Q: A glutamate on a strand of the target, a bacterial germin, sits near the middle of the site this nanobody covers. Both chains are numbered sequentially, without antibody numbering.

Target: MKIIKNGTQPYIKEQLKDYFTGDVGLDMLFEADEPSNVSFGHVNFMPESRTKWHTHPRGQILIVTSGQGYIQIEGEDKEYIKCGDIVWIDANEKHWHGATKTTKMSHIAIQENKNGNNVTWLEEVSNQEYLL

Starting nanobody: QVQLVESGGGLVQVGGSLRLSCVVSGSVADNYIMGWYRQAPGKRREMVADIWTRGSTMYAGSVKGRFTISRDNAKKTSYLQMNNVKPEDTGVYYCRLFGYDDYWGQGTQVTVSS

In silico complex, binder last:
């Protein structure tokens, strides 16, 4: 059994800028040992900040832990999410998520590796796309 | 004190292959992420691939399926296998070691010729 203690890991922000737009950081990160393929992170978004467009080969679970945010699947309308919500994103669905224009948002992201691969990072979400 | 030294760059024909290596010297913690980043002339440096401590890999969409990142923790080395290279892959390739701190290599030139 492992307990991942809150507040015991460094806050990682600048090192992960290539995955995000705006002020985003991680305060908790975990990769399971074999035979599991699970990893998770607790991600903190300042207002207007968000991920790049991306895909996960085995899907992704988001658990919103504080605040309010958005999620969007490519080709679909932006959806509002808030603290307590759980989002399931299907394998290989191109999507992004982040905070609202005026509020912070934090979530746990949980995903599985497929053949070692965790994620494919795509293009930035432009300000124009974000505001639609 | 921490140094990252890239090798394996050079000239390669379109559709060809190249293997880049990065050796880390000096004292580092065990929980670092290793990565490869590239900069084409006139463009910003971009992520190509990252490999986390336990082997989870992340790729830019532009290289997925063509490039493979791997690491040998005992040798403190990361590798980037570049297959089916395209003219767009031309640039300076930088090794990165990051997590708590952020370290960069000096870069190695890759030139894809037709």
């Amino acid at each position: 059994m492992k307990i991942i203690k809150n507040g015991t890991q460094p806050y990682i922000k600048e090192q992960l800028k290539d995955y995000f737009t705006g002020d985003v950081g991680l305060d908790m990160l975990f990769e399971a040992d074999e035979p599991s393929n699970v990893s998770f992170g607790h991600v903190n978004f300042m207002p207007e900040s968000r991920t790049k467009w991306h895909t996960h080969p085995r899907g992704q679970i988001l658990i919103v832990t504080s605040g309010q945010g958005y999620i969007q699947i490519e080709g679909e309308d932006k959806e509002y999410i808030k603290c307590g919500d759980i989002v399931w994103i299907d394998a290989n669905e191109k999507h992004w998520h982040g905070a609202t224009k005026t509020t912070k948002m934090s979530h746990i992201a949980i995903q599985e590796n497929k053949n070692g691969n965790n994620v494919t990072w795509l293009e930035e979400v432009s300000n124009q796309e974000y505001l639609l | 004190q921490v140094q990252l030294v890239e090798s394996g760059g050079g000239l390669v024909q379109v559709g060809g292959s190249l293997r880049l290596s990065c050796v880390v010297s000096g004292s580092v913690a065990d929980n670092y992420i290793m990565g490869w980043y590239r900069q084409a002339p006139g463009k910003r440096r971009e992520m190509v691939a990252d490999i986390w401590t336990r082997g989870s890999t992340m790729y830019a969409g532009s290289v997925k399926g063509r490039f493979t990142i791997s690491r040998d923790n005992a040798k403190k080395t990361s590798y980037l296998q570049m297959n089916n290279v395209k003219p767009e892959d031309t640039g300076v390739y930088y090794c990165r070691l990051f997590g708590y701190d952020d370290y960069w290599g000096q870069g190695t030139q890759v030139t894809v010729s037709s």

What kind of evidence is there?

A: Structures and outcomes alike are computed, and no binding has been measured.

Q: Each round alters the current lead, initially the starting nanobody. First is R54S in CDR2. The arginine lies against that glutamate, the target's E31, bonds to its backbone and forms a salt bridge with D33, near the like-charged K2. Does the swap destabilize the association?

A: Yes, predicted association becomes far less stable. No reliable pose emerges, perhaps because serine is too short to cover this patch.

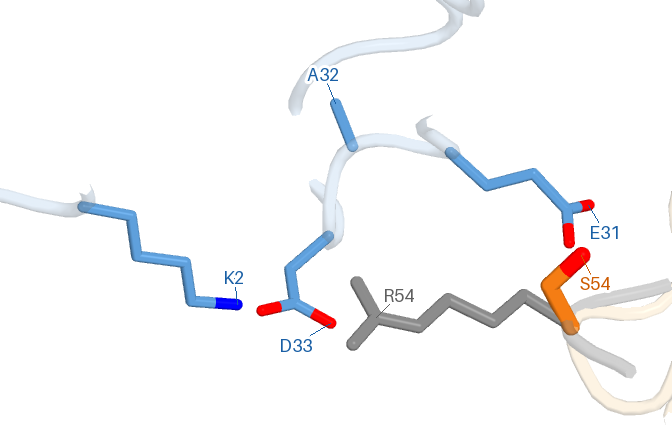
R54S overlaid on the earlier pose near K2, E31 and D33, with the old side chain gray, the new orange and target residues blue. Here and below, any dashes link polar atoms that lie close in one sampled model; the text counts only contacts that most of the models share.

Q: In CDR3, G99 hydrogen-bonds through its backbone to the target's Q15. Evaluate G99T.

A: Predicted affinity increases, making this the current lead. The bond persists, and the binder's W52 and F98 gain contacts with target Y19 and L16, though its D102 leaves Q15. Replacing flexible glycine may steady the loop.

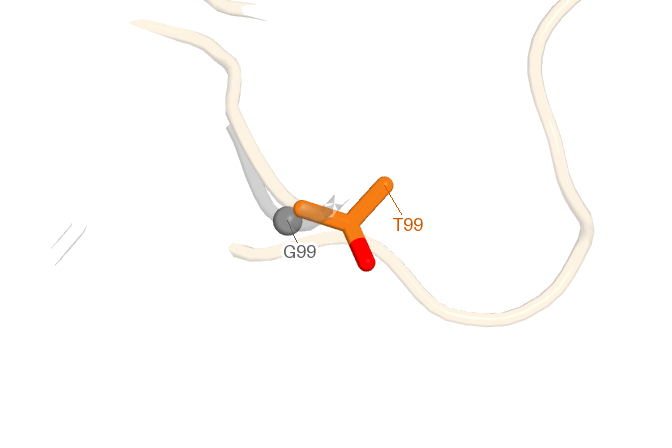
G99T, with no target residue near enough to draw.

Q: CDR2's S56 hydrogen-bonds to target E31 and N113. Is S56L a downgrade?

A: Yes, a large predicted downgrade, with no dependable pose. Leucine cannot make those side-chain bonds and probably crowds a small polar niche.

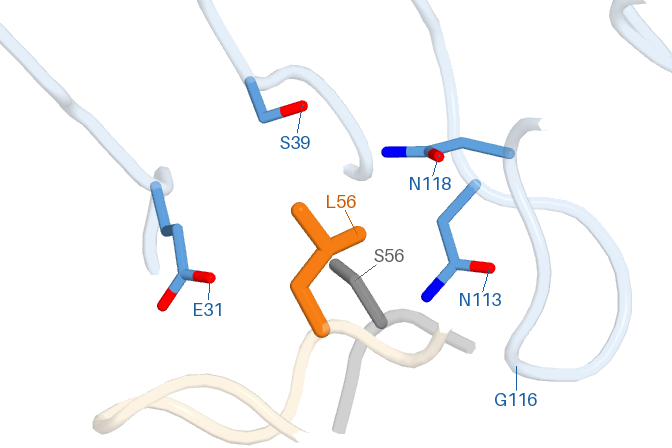
S56L beside target E31, N113 and N118.

Q: T99 and Y100 both bond to target Q15 through their backbones, and Y100 rests on P10. Does T99N with Y100T gain or lose affinity?

A: It gains predicted affinity and becomes the current lead. Those contacts survive, so the ring seems dispensable. The binder's D102 returns to Q15, while its R54 loses the bond to E31's backbone. None of this clearly explains the gain or singles out either swap.

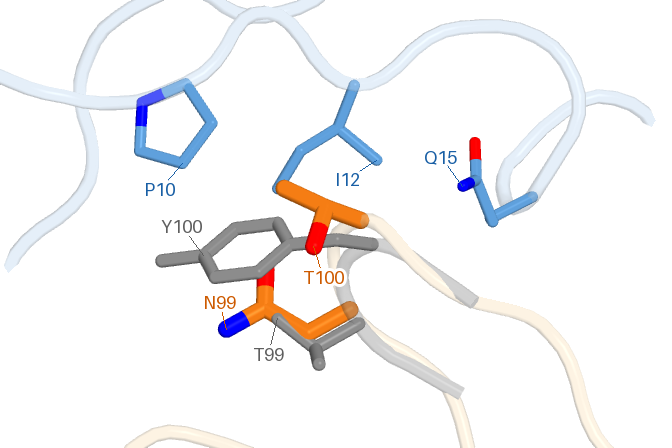
T99N and Y100T near target P10, I12 and Q15.

Q: In CDR2, T57 pairs backbones with target G116 and N118 and also bonds to N117, while M58 nestles against Y19, N118 and V119. Assess whether T57F with M58Y damages binding.

A: It does; predicted binding suffers badly, and the model cannot place the binder reliably. Adjacent rings may be too bulky for the backbone pairing.

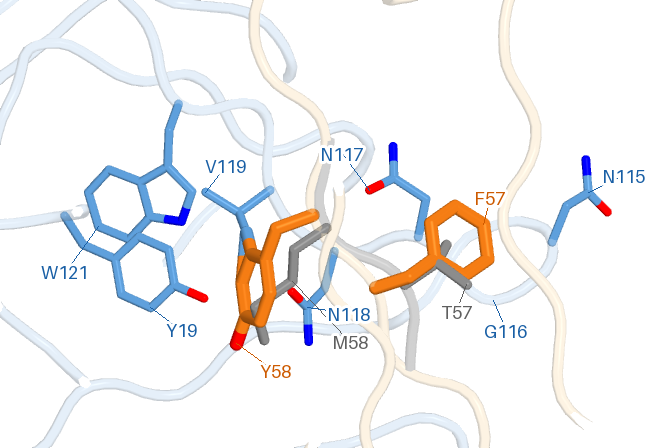
T57F and M58Y beside target Y19 and N115 through V119.

Q: Does T57Y with M58D, replacing the same residues, make association less stable?

A: Yes, far less stable in the prediction, again without a trustworthy pose. A ring at 57 could be responsible, as could a charge against the target's nonpolar V119.

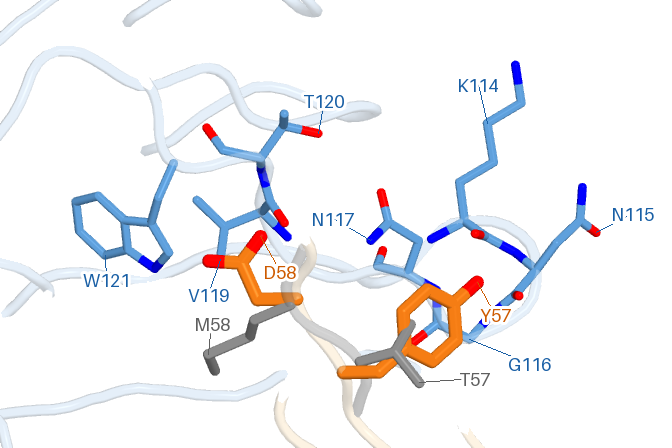
T57Y and M58D overlaid on the earlier pose near target G116, N117, V119 and W121.

Q: CDR2's W52 covers target L29 and E31 and hydrogen-bonds to Y19. Evaluate W52M together with T57A, in that backbone-paired stretch.

A: Predicted affinity increases, and both swaps enter the current lead. M52 still covers L29 and E31 without the Y19 bond, and A57 keeps only the backbone pairing. The binder's S56 and Y59 settle against target N118 and N117, though its M58 leaves N118 and its K64 loses a bond to T120. Smaller side chains may seat the loop better, but neither swap is isolated.

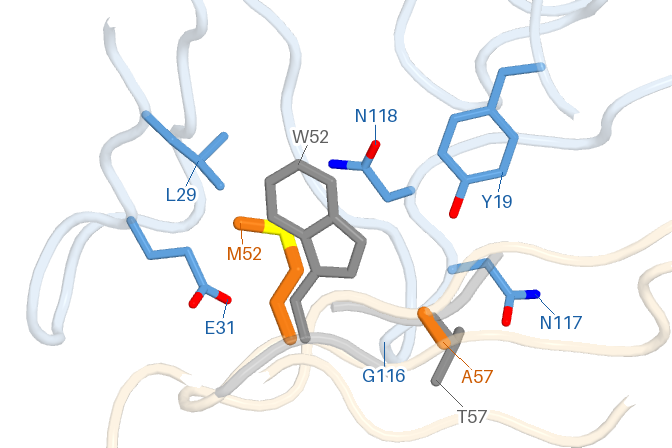
W52M and T57A near target Y19, L29, E31 and G116 through N118.

Q: A57 pairs with target G116 and N118, and CDR3's D101 only grazes Q15. Is A57Y with D101Q a downgrade?

A: Yes, a large predicted downgrade. Q101 remains marginal. Y57 keeps the pairing and adds contacts along target N115 to N117, while the binder's S56 loses touch with N118. The added contacts do not explain the drop, but a ring at 57 is again a suspect.

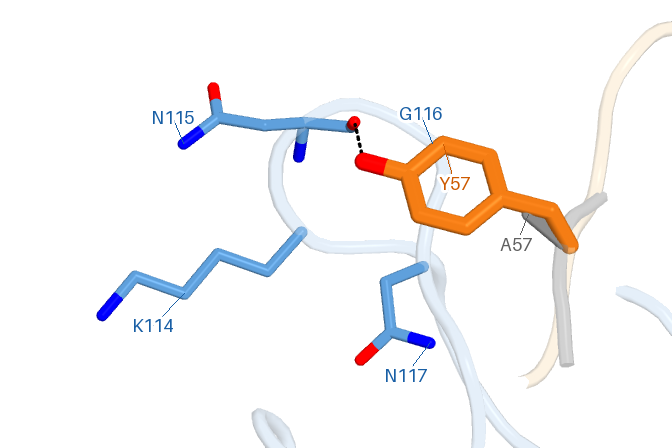
A57Y beside target K114 through N117.

Q: S56 bonds to target E31 and N113 and now touches N118. Does S56E gain or lose affinity?

A: It loses much of its predicted affinity. E56 bonds to target S39 and N118 but brings negative charge close to E31, and the binder's T53 loses its backbone bond to E31. Repulsion and extra length probably both hurt.

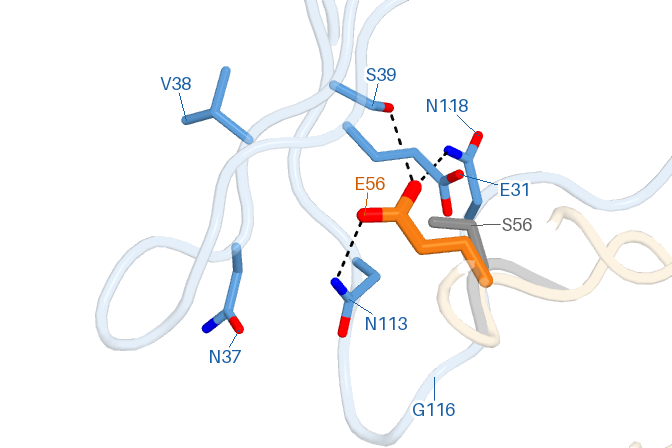
S56E among target E31, S39, N113 and N118.

Q: R54 contacts target E31 and D33, while CDR2's Y59 lies on N117 and pairs backbones with V119 and W121. Assess whether R54I with Y59N damages binding.

A: It does; predicted binding suffers. I54 holds E31 but gives up D33, and N59 keeps the pairing while trading packing on N117 for a hydrogen bond. Reduced coverage at either position could account for it.

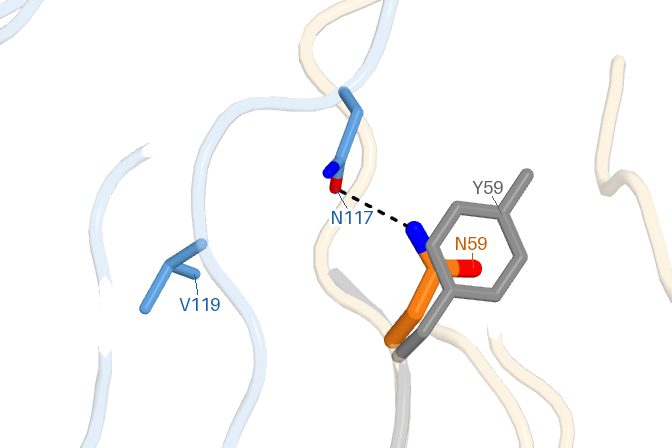
Y59N near target N117 and V119.

Q: S56 bonds to target E31 and N113, and CDR3's R96 to Q15's backbone. Does S56N with R96P destabilize the association?

A: Yes, predicted stability falls sharply, and no convincing pose remains. Asparagine may overfill the serine's niche, while proline cannot supply arginine's bond and may distort the base of CDR3.

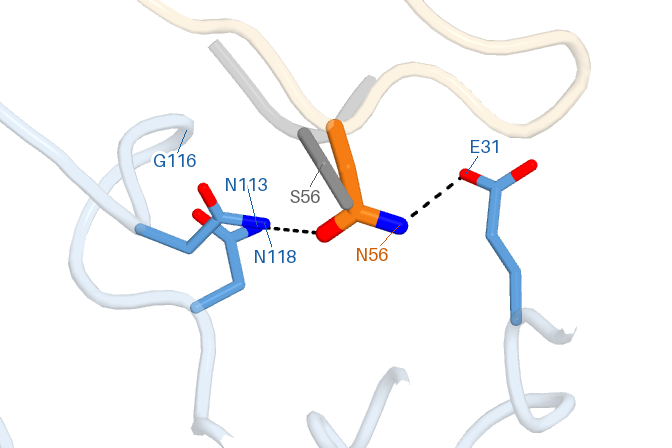
S56N beside target E31, N113 and N118.

Q: R54 reaches target E31 and D33, and T100 contacts P10 and Q15. Evaluate R54Y with T100Q.

A: There is no discernible effect on predicted affinity, so the current lead stays. Q100 keeps the same contacts, and Y54 spreads across target E31, A32 and D33. Broad packing apparently can stand in for the salt bridge.

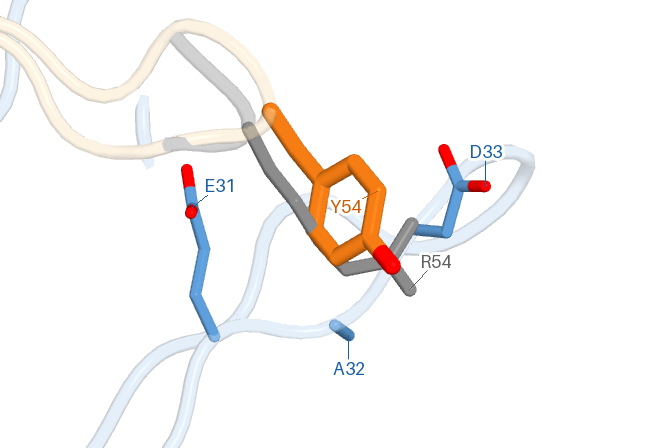
R54Y against target E31, A32 and D33.

Q: CDR2's T53 bonds through its backbone to target E31, alongside the bonds from S56. Is T53P with S56R a downgrade?

A: Yes, a predicted downgrade, even though R56 forms a salt bridge with E31 and bonds to the target backbone at A32 and S36 through V38. P53 hardly reaches E31. Proline's missing backbone NH or arginine's bulk may outweigh the new bonds.

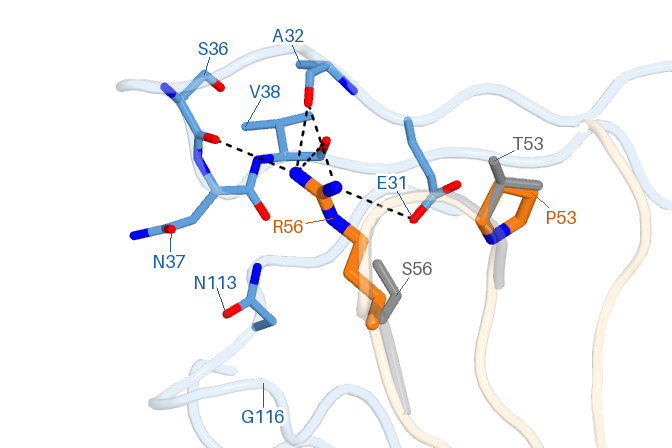
T53P and S56R near target E31, A32 and S36 through V38.

Q: T100 contacts target P10 and Q15, and D102 leans on Q15. Does T100Q with D102Q gain or lose affinity?

A: Neither; predicted affinity is essentially unchanged, and neither swap is kept. Both glutamines preserve the contacts, and the binder's F98 picks up target L16. These positions seem tolerant.

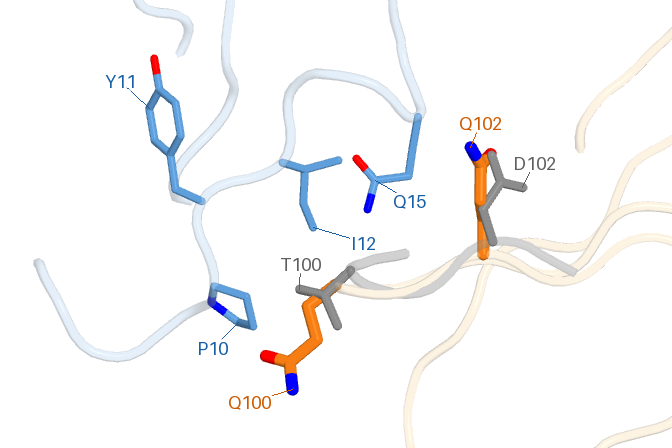
T100Q and D102Q near target P10, I12 and Q15.

Q: CDR2's G55 just brushes target E31 and G116, as D101 does Q15. Assess whether G55F with D101M damages binding.

A: It does; predicted binding suffers greatly. M101 finds no lasting contact, F55 presses on target N113 and G116 through N118, and the pose shifts. The binder's N31 reaches target Q9 and L29, but its M47, D50 and M52 lose contacts with W121, Y19 and E31 respectively. The ring probably levers the nanobody out of place.

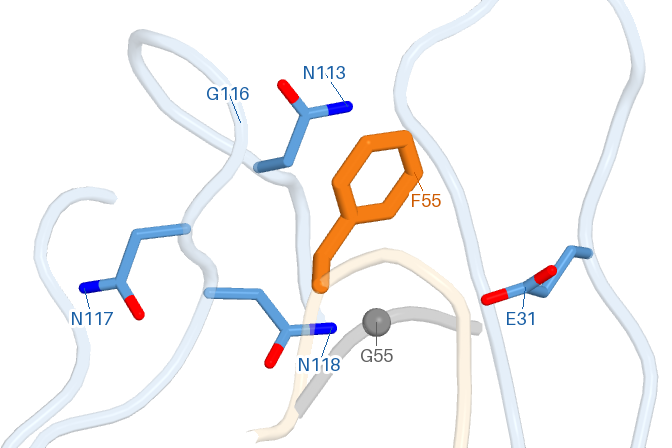
G55F near target E31, N113 and G116 through N118, with the old binder overlaid on the new pose.

Q: CDR3's F98 rests on target Q15. Does F98Y make association less stable?

A: No, predicted stability is about the same, so the current lead stands. Y98 also touches target L16, and the binder's M52 and S56 add packing on F30 and E31. The hydroxyl seems accommodated without being useful.

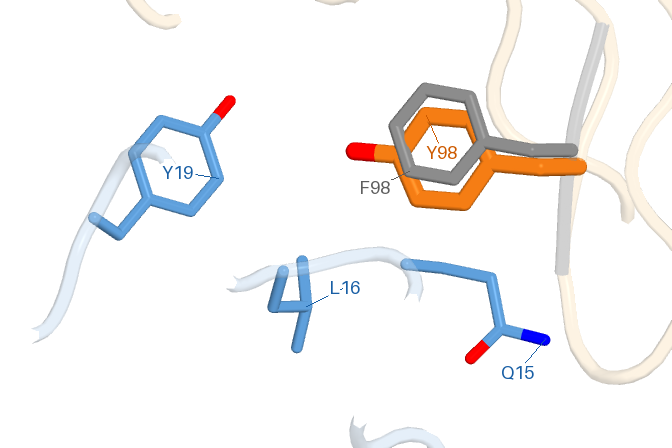
F98Y near target Q15, L16 and Y19.

Q: Which design is best overall?

A: The one carrying W52M, T57A, G99N and Y100T. It is predicted to bind far better than the start, with a confidently modelled interface.

Final nanobody: QVQLVESGGGLVQVGGSLRLSCVVSGSVADNYIMGWYRQAPGKRREMVADIMTRGSAMYAGSVKGRFTISRDNAKKTSYLQMNNVKPEDTGVYYCRLFNTDDYWGQGTQVTVSS

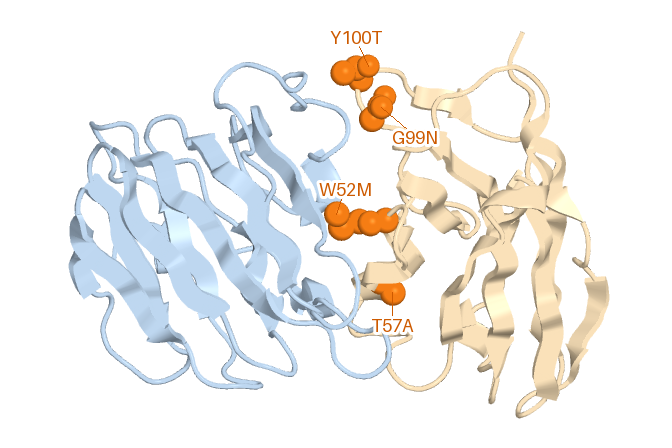
The final complex, with the target pale blue, the binder pale orange and changed side chains as orange spheres.

Q: What does this target want from a binder?

A: The predictions favor a closely fitted CDR2. Binder positions 57, 59 and 61 pair backbones with the target's G116 to W121 stretch, while M47, D50 and M58 surround its Y19. Around target E31, they favor methionine at 52, a free backbone NH at 53, a large residue such as arginine or tyrosine at 54, glycine at 55 and serine at 56. Position 57 does best small. CDR3 holds target Q15 through R96's side chain and the backbones of 99 and 100, preferring asparagine or threonine to glycine at 99 and tolerating variation at 98, 100 and 102.

The predictions argue against shortening 54, enlarging 56 or placing negative charge beside target E31. Rings at 55 or 57 and prolines at 53 or 96 also look unfavorable, though each appears only alongside another swap. Extra contacts alone do not promise better predicted binding.